# A nanobody along the edge of a Brucella autotransporter

The starting design was a nanobody that lay against a strand of its target, an outer membrane autotransporter from an unclassified Brucella, using CDR2 and the neighboring framework. Nothing was measured in a lab: all structures and binding outcomes here were computed.

Target sequence: MTLGAGTATITTDGGKTAQFSNKLTGSGTLAVSGSGTLILSAANDYSGNTTIANGSTLQLGDGSTDGSLAGNVANAGTLTFHNQNGTTFAGEISGAGSLVQNGTGALTLSGDSQSFAGTTTVSGSSLLVSGKLGAR

Starting nanobody: EVQLQESGGGLVQAGGSLRLSCAASGRTISGYNMGWFRQAPGKEREFVAEISSDGGMRYYADSVKGRFTISRDNAKNTVYLQMNSLKPEDTAVYYCAARRPRSEEFDYWGQGTQVTVSS

The two are predicted to dock like this:
Amino acid sequence: MTLGAGTATITTDGGKTAQFSNKLTGSGTLAVSGSGTLILSAANDYSGNTTIANGSTLQLGDGSTDGSLAGNVANAGTLTFHNQNGTTFAGEISGAGSLVQNGTGALTLSGDSQSFAGTTTVSGSSLLVSGKLGAR
Amino acid sequence: EVQLQESGGGLVQAGGSLRLSCAASGRTISGYNMGWFRQAPGKEREFVAEISSDGGMRYYADSVKGRFTISRDNAKNTVYLQMNSLKPEDTAVYYCAARRPRSEEFDYWGQGTQVTVSS
């Protein structure tokens, strides 16, 4: 699915989890909203940023099929890595939300996320910060 | 008019698995979002899962995510619900339902199949 220029918003209602398994590509921005969870389980390569609203959850991977993003993430909600295999995120994570690594695959953060001012929880495999990661 | 018939229900021990099937007739399901709902005695019918007409988007109630998987086989005109790691609270009558992607409501319903999970 191609994200054209501008912002595409996916809203997931509370008490529900939506899963999109097809590749997101193009130049657009993705906005994640609603109080539910959106799972992306593909290697997404759209070049625009991703924004996660307060109260919203974006999960990369479903524990079996990995998910990834190429661009930066402004995280006011929850960004969860739930991948089976080892993955690297090279973008910038900003905002004051929650960062969660709970996948069985190790997560490497190689980008410059020193502006991130939120919390980080590791309850799966490991988190390696080869770049920078801020904290509150 | 779409007619829906569920099958695959039964009695299973906690931790077990069941696969429900929903066979459609009258029309192909290729133009429909397909869903599963359940109703336990004395409770309101609740949403379980939905799959979009093109299969690209799947939705789950949080109570079943990670344990249940909805899928569709348009060639067989059938929708499935794979239920793993079953719990006693999953005990209910399970209903298959269909809606057009632009409709907010499910208009077509099956008669239901009983799933009973014993401790």

Residues are numbered sequentially along each chain, not by an antibody scheme. The nanobody's Arg58, Tyr60 and Asp62 made backbone-to-backbone hydrogen bonds with the target's Gln19, Thr17 and Gly15, respectively. Around this ladder, binder Met57 rested on target Phe20, Tyr59 on target Ala18 and Phe47 on target Lys16, while Asp62 and Lys65 both hydrogen-bonded to target Thr17.

## CDR2 and the target strand

Step 1 combined two replacements in the nanobody, Gly55→Arg and Tyr59→Thr, and the variant was predicted to bind far better than the start. Position 55 had no lasting target contact before or after. Thr59 touched target Lys16 as well as Ala18. Nearby, binder Gly56 gained a backbone hydrogen bond with target Ser21 and Met57 reached target Ala18, although Lys65 lost its hydrogen bond.

Small and comfortable in strands, threonine may have let CDR2 settle closer, but neither replacement was tried alone. Both were carried forward.

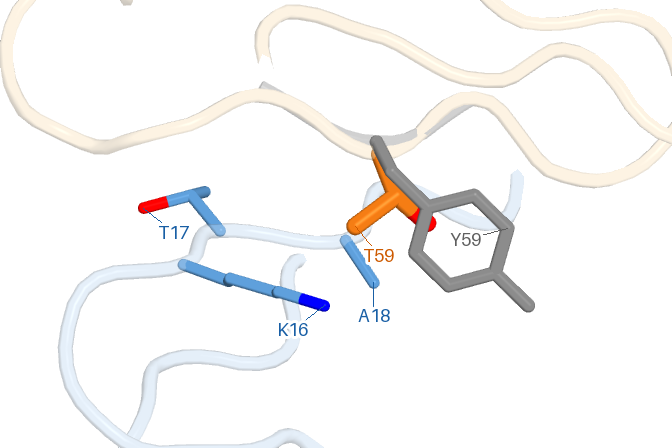
Tyr59→Thr beside target Lys16, Thr17 and Ala18, with the old side chain in gray, the new one in orange and target residues in blue. Here and below, any dashes link polar atoms that lie close in one sampled model; only those that persist from model to model count as bonds in the text.

Step 2, Arg58→Tyr with Thr59→Val, was modelled as a much weaker binder than the best design so far. Both positions kept their contacts, and new hydrogen bonds joined binder Asp54 and Gly56 to target Asn22 and Ser21, but Met57 lost target Ala18. Extra hydrogen bonds were no guarantee of progress, and the pair was dropped.

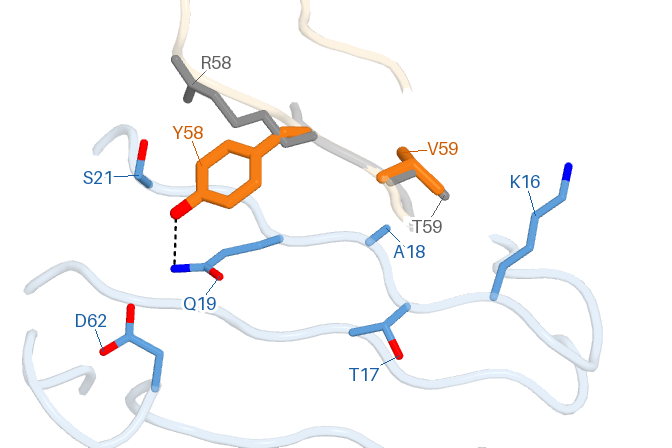
Arg58→Tyr and Thr59→Val beside target Lys16 through Gln19 and Ser21.

For step 3, Arg58→Thr alone, the computed verdict was strongly unfavorable. Arg58 had bonded to target Gln19 through its backbone, which threonine could also supply, yet the variant had no reliable placement on the target. That contact does not explain the loss.

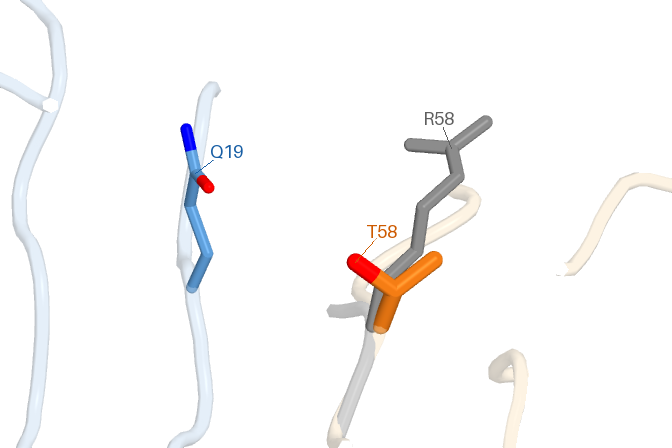
Arg58→Thr, overlaid on the earlier pose, next to target Gln19.

With Met57→Ile in step 4, predicted affinity fell sharply. Methionine had nestled among target Ile10, Ala18, Gln19, Phe20 and Leu38, a largely hydrophobic patch, and with isoleucine the binding position became uncertain. Both side chains are greasy, so methionine's reach and flexibility probably mattered. Met57 stayed.

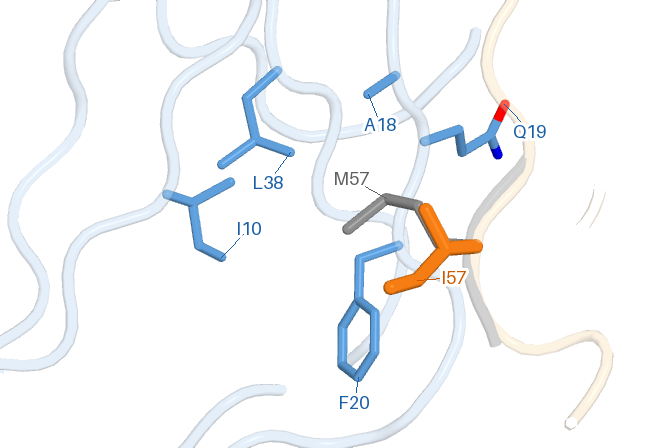
Met57→Ile, overlaid on the earlier pose, among target Ile10, Ala18, Gln19, Phe20 and Leu38.

Step 5, Gly56→Glu with Thr59→Ile, was likely a major setback. Glycine had paired with the backbone of target Ser21, and threonine had lain against target Lys16 and Ala18. No trustworthy complex emerged, and the effects of added charge and added bulk could not be separated.

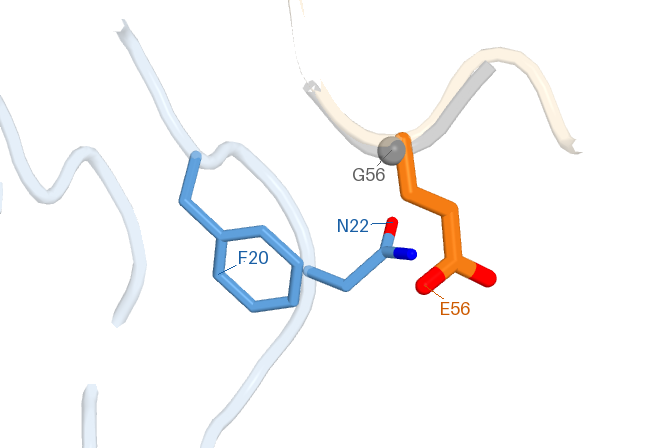
Gly56→Glu, overlaid on the earlier pose, near target Phe20 and Asn22.

Step 6 paired Met57→Phe with Thr59→Tyr, giving a far worse predicted binder than the best design so far. Its position on the target was unresolved. Two rigid rings may have been hard to fit where methionine and threonine had shared target Ala18.

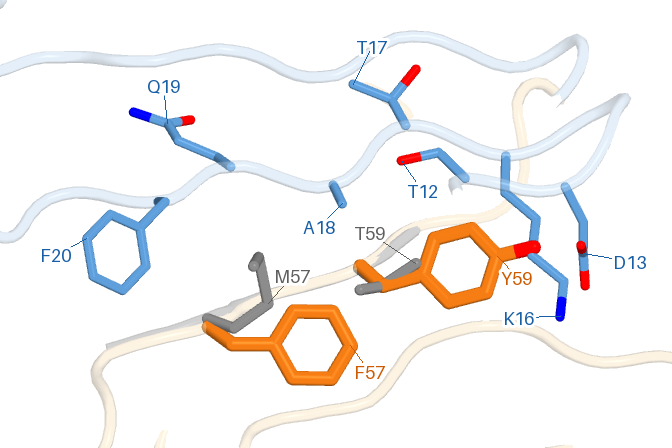
Met57→Phe and Thr59→Tyr, overlaid on the earlier pose, with target Thr12, Asp13 and Lys16 through Phe20.

In step 7, Thr59→Tyr with Arg102→Ser appeared much weaker in the modelled complex. Position 102, in CDR3, made no persistent target contact in either form. Tyr59 held target Ala18 but gave up Lys16, and Met57 lost its own contact with Ala18. This reversal of part of step 1 suggests that threonine mattered, though an indirect effect from position 102 remains possible.

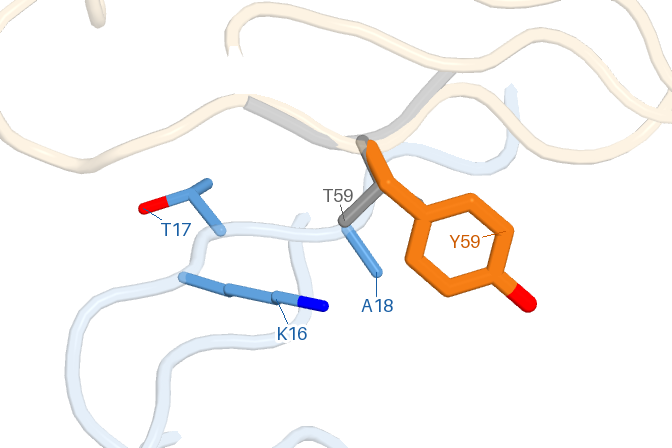
Thr59→Tyr beside target Lys16, Thr17 and Ala18.

## Position 56, opposite target Ser21

The predicted verdict on step 8, Gly56→Trp, was heavily unfavorable. Glycine had made its backbone bond to target Ser21 with no side chain to accommodate, and the tryptophan variant could not be placed with confidence. Perhaps the large ring fitted poorly in the loop as it then stood.

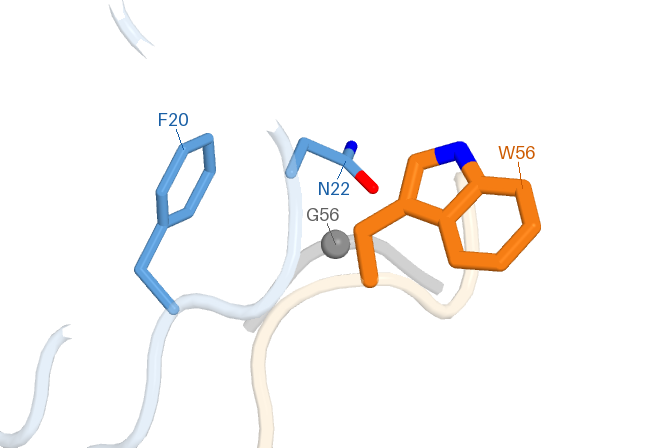
Gly56→Trp, overlaid on the earlier pose, near target Phe20 and Asn22.

After Gly56→His and Thr59→Asn in step 9, affinity was expected to drop steeply. No dependable pose showed whether the bond to target Ser21 survived. Asparagine lacks threonine's methyl group and favors strands less, which might have hurt packing on target Lys16 and Ala18, but histidine could equally have been responsible.

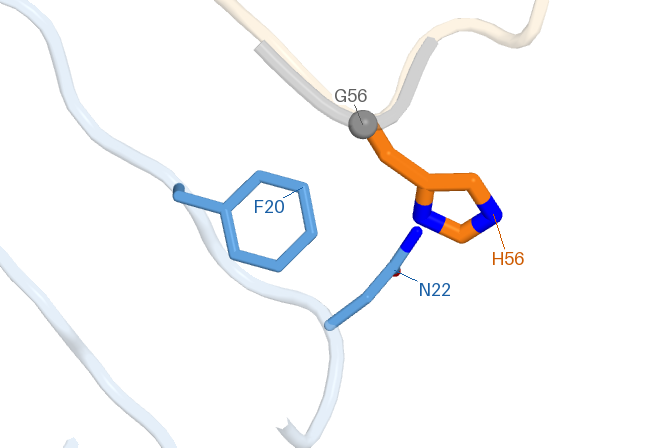
Gly56→His, overlaid on the earlier pose, near target Phe20 and Asn22.

## The backbone ladder and the hydrophobic patch

Step 10, Arg58→Lys with Thr59→Ile, was probably a large step backward. Lysine preserved the positive charge and isoleucine the branched shape, yet the model was too uncertain to confirm the old contacts with target Gln19, Lys16 and Ala18. Chemical resemblance was not enough.

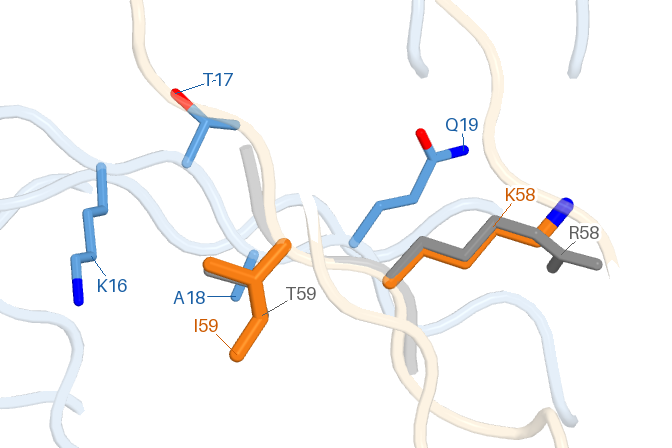
Arg58→Lys and Thr59→Ile along target Lys16 through Gln19.

Step 11 brought Arg58→Tyr and Thr59→Ser, and was computed to bind far worse than the best design so far. No clear binding mode emerged. Serine keeps threonine's hydroxyl but offers target Lys16 and Ala18 less surface. Tyr58, shared with step 2, was also a possible cause.

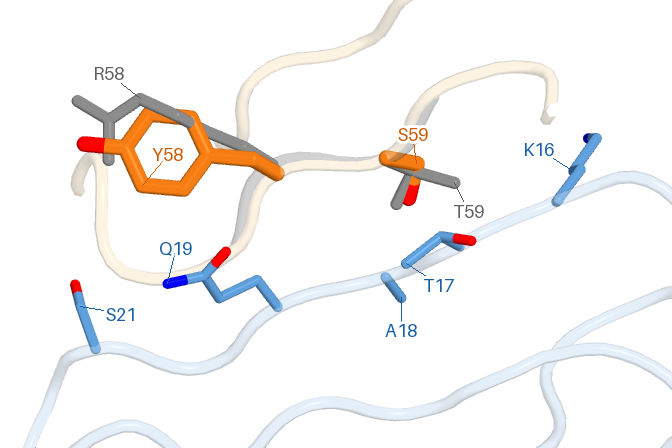
Arg58→Tyr and Thr59→Ser beside target Lys16 through Gln19 and Ser21.

The variant in step 12, Gly56→Leu with Met57→Ser, was modelled as much weaker, and its placement was in doubt. A short, polar serine is unlikely to span the target's patch from Ile10 to Leu38 as methionine had, although leucine may also have disturbed the pairing with target Ser21.

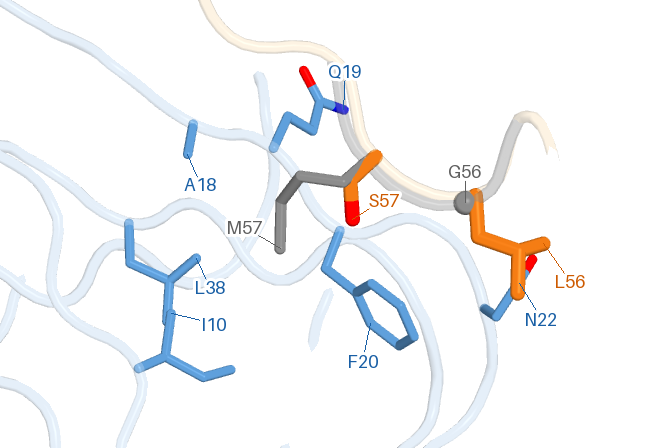
Gly56→Leu and Met57→Ser, overlaid on the earlier pose, among target Ile10, Ala18, Phe20, Asn22 and Leu38.

For step 13, Met57→Ile with Thr59→Tyr, the prediction was strongly unfavorable. Of methionine's target partners, Ile57 retained only Phe20. Tyr59 touched only target Ala18, and Gly56 lost its backbone bond to target Ser21. The contacts had thinned to something like those of the starting design.

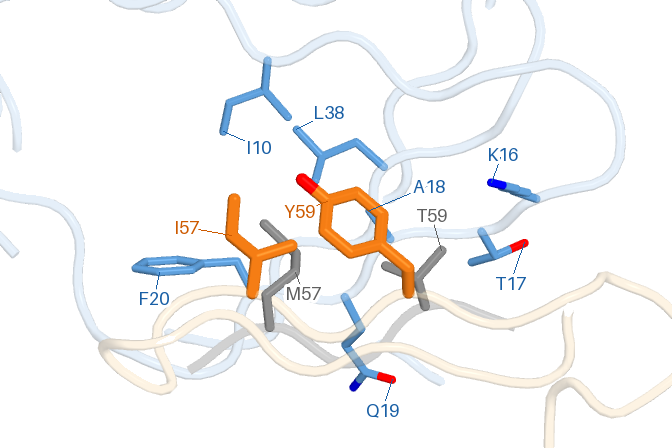
Met57→Ile and Thr59→Tyr with target Ile10, Lys16 through Phe20 and Leu38.

With Arg58→Ile and Thr59→Tyr in step 14, expected affinity again decreased greatly. Ile58 maintained the backbone bond to target Gln19, but Tyr59 missed target Lys16, and the bond from Gly56 to target Ser21 disappeared. The step 1 variant remained the best design so far.

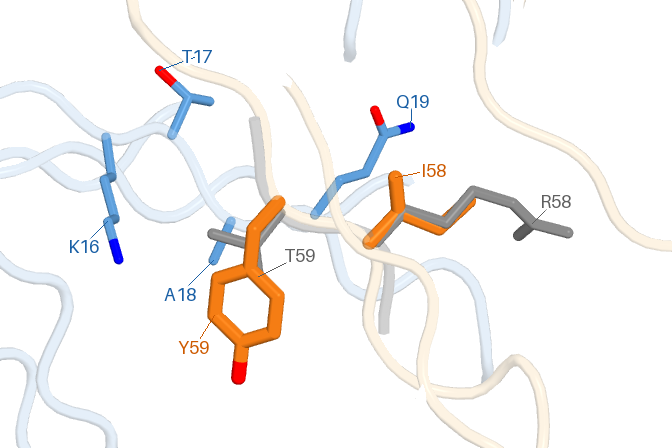
Arg58→Ile and Thr59→Tyr along target Lys16 through Gln19.

## Around target Phe20 and Asn22

Step 15, Gly56→Ser alone, was a predicted improvement. Serine kept the backbone bond to target Ser21 and added contacts with Phe20 and Asn22 on either side of it. A small side chain seems to have used surface that glycine left bare. Ser56 was carried forward.

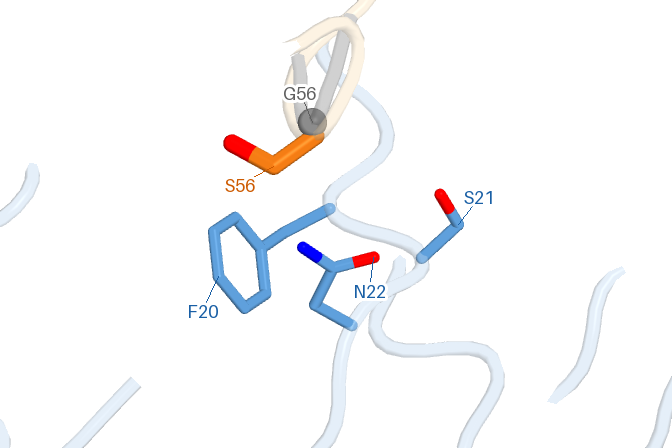
Gly56→Ser beside target Phe20, Ser21 and Asn22.

Step 16 combined Ser56→Trp with Arg58→Leu and gave a better predicted binder than the best design so far. Trp56 lay across target Phe20, Ser21 and Asn22 with its backbone bond intact, while Leu58 continued to pair with target Gln19. Both replacements were kept.

This variant differed from the much poorer one in step 8 only in having leucine for arginine at 58. Tryptophan's broad ring therefore seemed to suit this surface in one sequence context and not the other. The unchanged backbone contact at 58 does not reveal why.

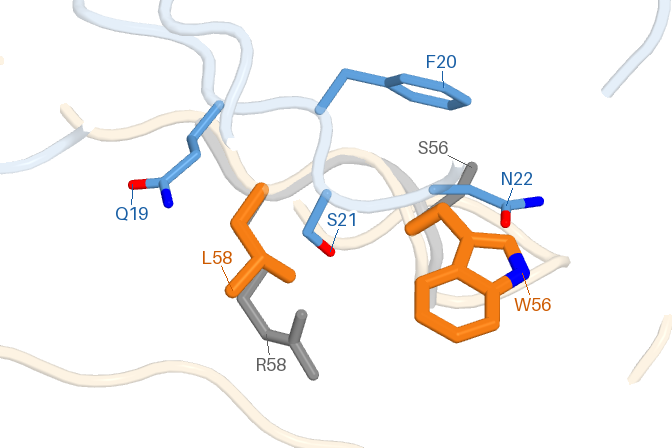
Ser56→Trp and Arg58→Leu along target Gln19 through Asn22.

## The middle of the paired strand

Step 17, Leu58→Pro with Thr59→Pro, looked far weaker in the model and yielded no convincing complex. Proline has no backbone NH to donate and fits poorly within strands, so two in a row plausibly disrupted the pairing with target Gln19 and the packing on Lys16 and Ala18.

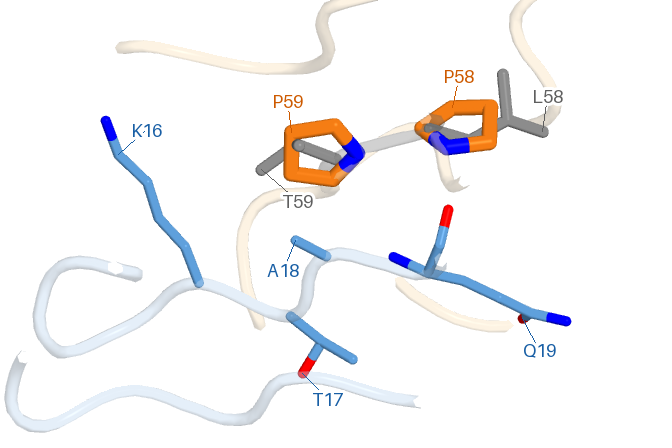
Leu58→Pro and Thr59→Pro, overlaid on the earlier pose, along target Lys16 through Gln19.

For step 18, Met57→Gln with Leu58→Phe, the computed verdict was very unfavorable, and the pose was uncertain. Glutamine is about as long as methionine but would bring a polar amide to target Ile10, Ala18 and Phe20. That mismatch may have contributed, as may the new ring opposite target Gln19. Neither replacement was kept.

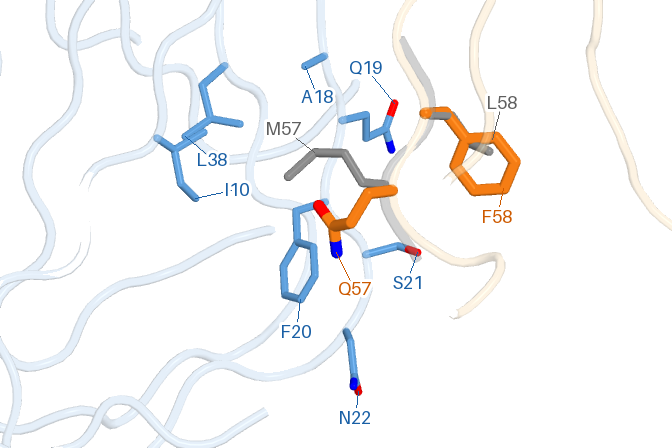
Met57→Gln and Leu58→Phe, overlaid on the earlier pose, with target Ile10, Ala18 through Asn22 and Leu38.

## The interface as a whole

The best design overall came from step 16. It carried Gly55→Arg, Gly56→Trp, Arg58→Leu and Tyr59→Thr, and was predicted to bind far better than the start, with a confidently modelled interface.

Final nanobody: EVQLQESGGGLVQAGGSLRLSCAASGRTISGYNMGWFRQAPGKEREFVAEISSDRWMLTYADSVKGRFTISRDNAKNTVYLQMNSLKPEDTAVYYCAARRPRSEEFDYWGQGTQVTVSS

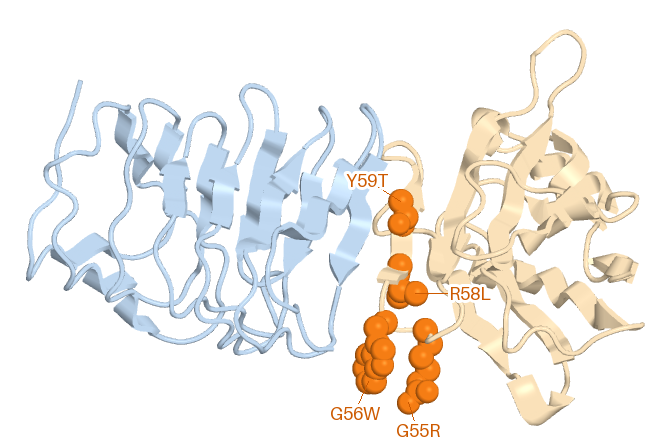
The final complex, with the target in pale blue, the nanobody in pale orange and side chains that differ from the start as orange spheres.

The predictions favor a binder that pairs its backbone with the target's, joining positions 56, 58, 60 and 62 to target Ser21, Gln19, Thr17 and Gly15. The framework's Phe47, Asp62 and Lys65 support this around target Lys16 and Thr17, though they were never varied.

Among side chains, they favor a long, flexible, hydrophobic methionine at 57, against target Ile10, Ala18 and Phe20, and a compact threonine at 59, against target Lys16 and Ala18. Every variant that replaced Thr59 fared much worse, although each carried a second change. At 56 they favor serine when 58 is arginine or, better still, tryptophan together with Leu58.

They argue against isoleucine at 57 and threonine at 58, each tried alone, and against Trp56 alongside Arg58. Less directly, they discourage polar residues at 57, tyrosine at 59 and prolines within the paired strand. Neighboring positions here are best judged together, since one residue's predicted value can depend on another's.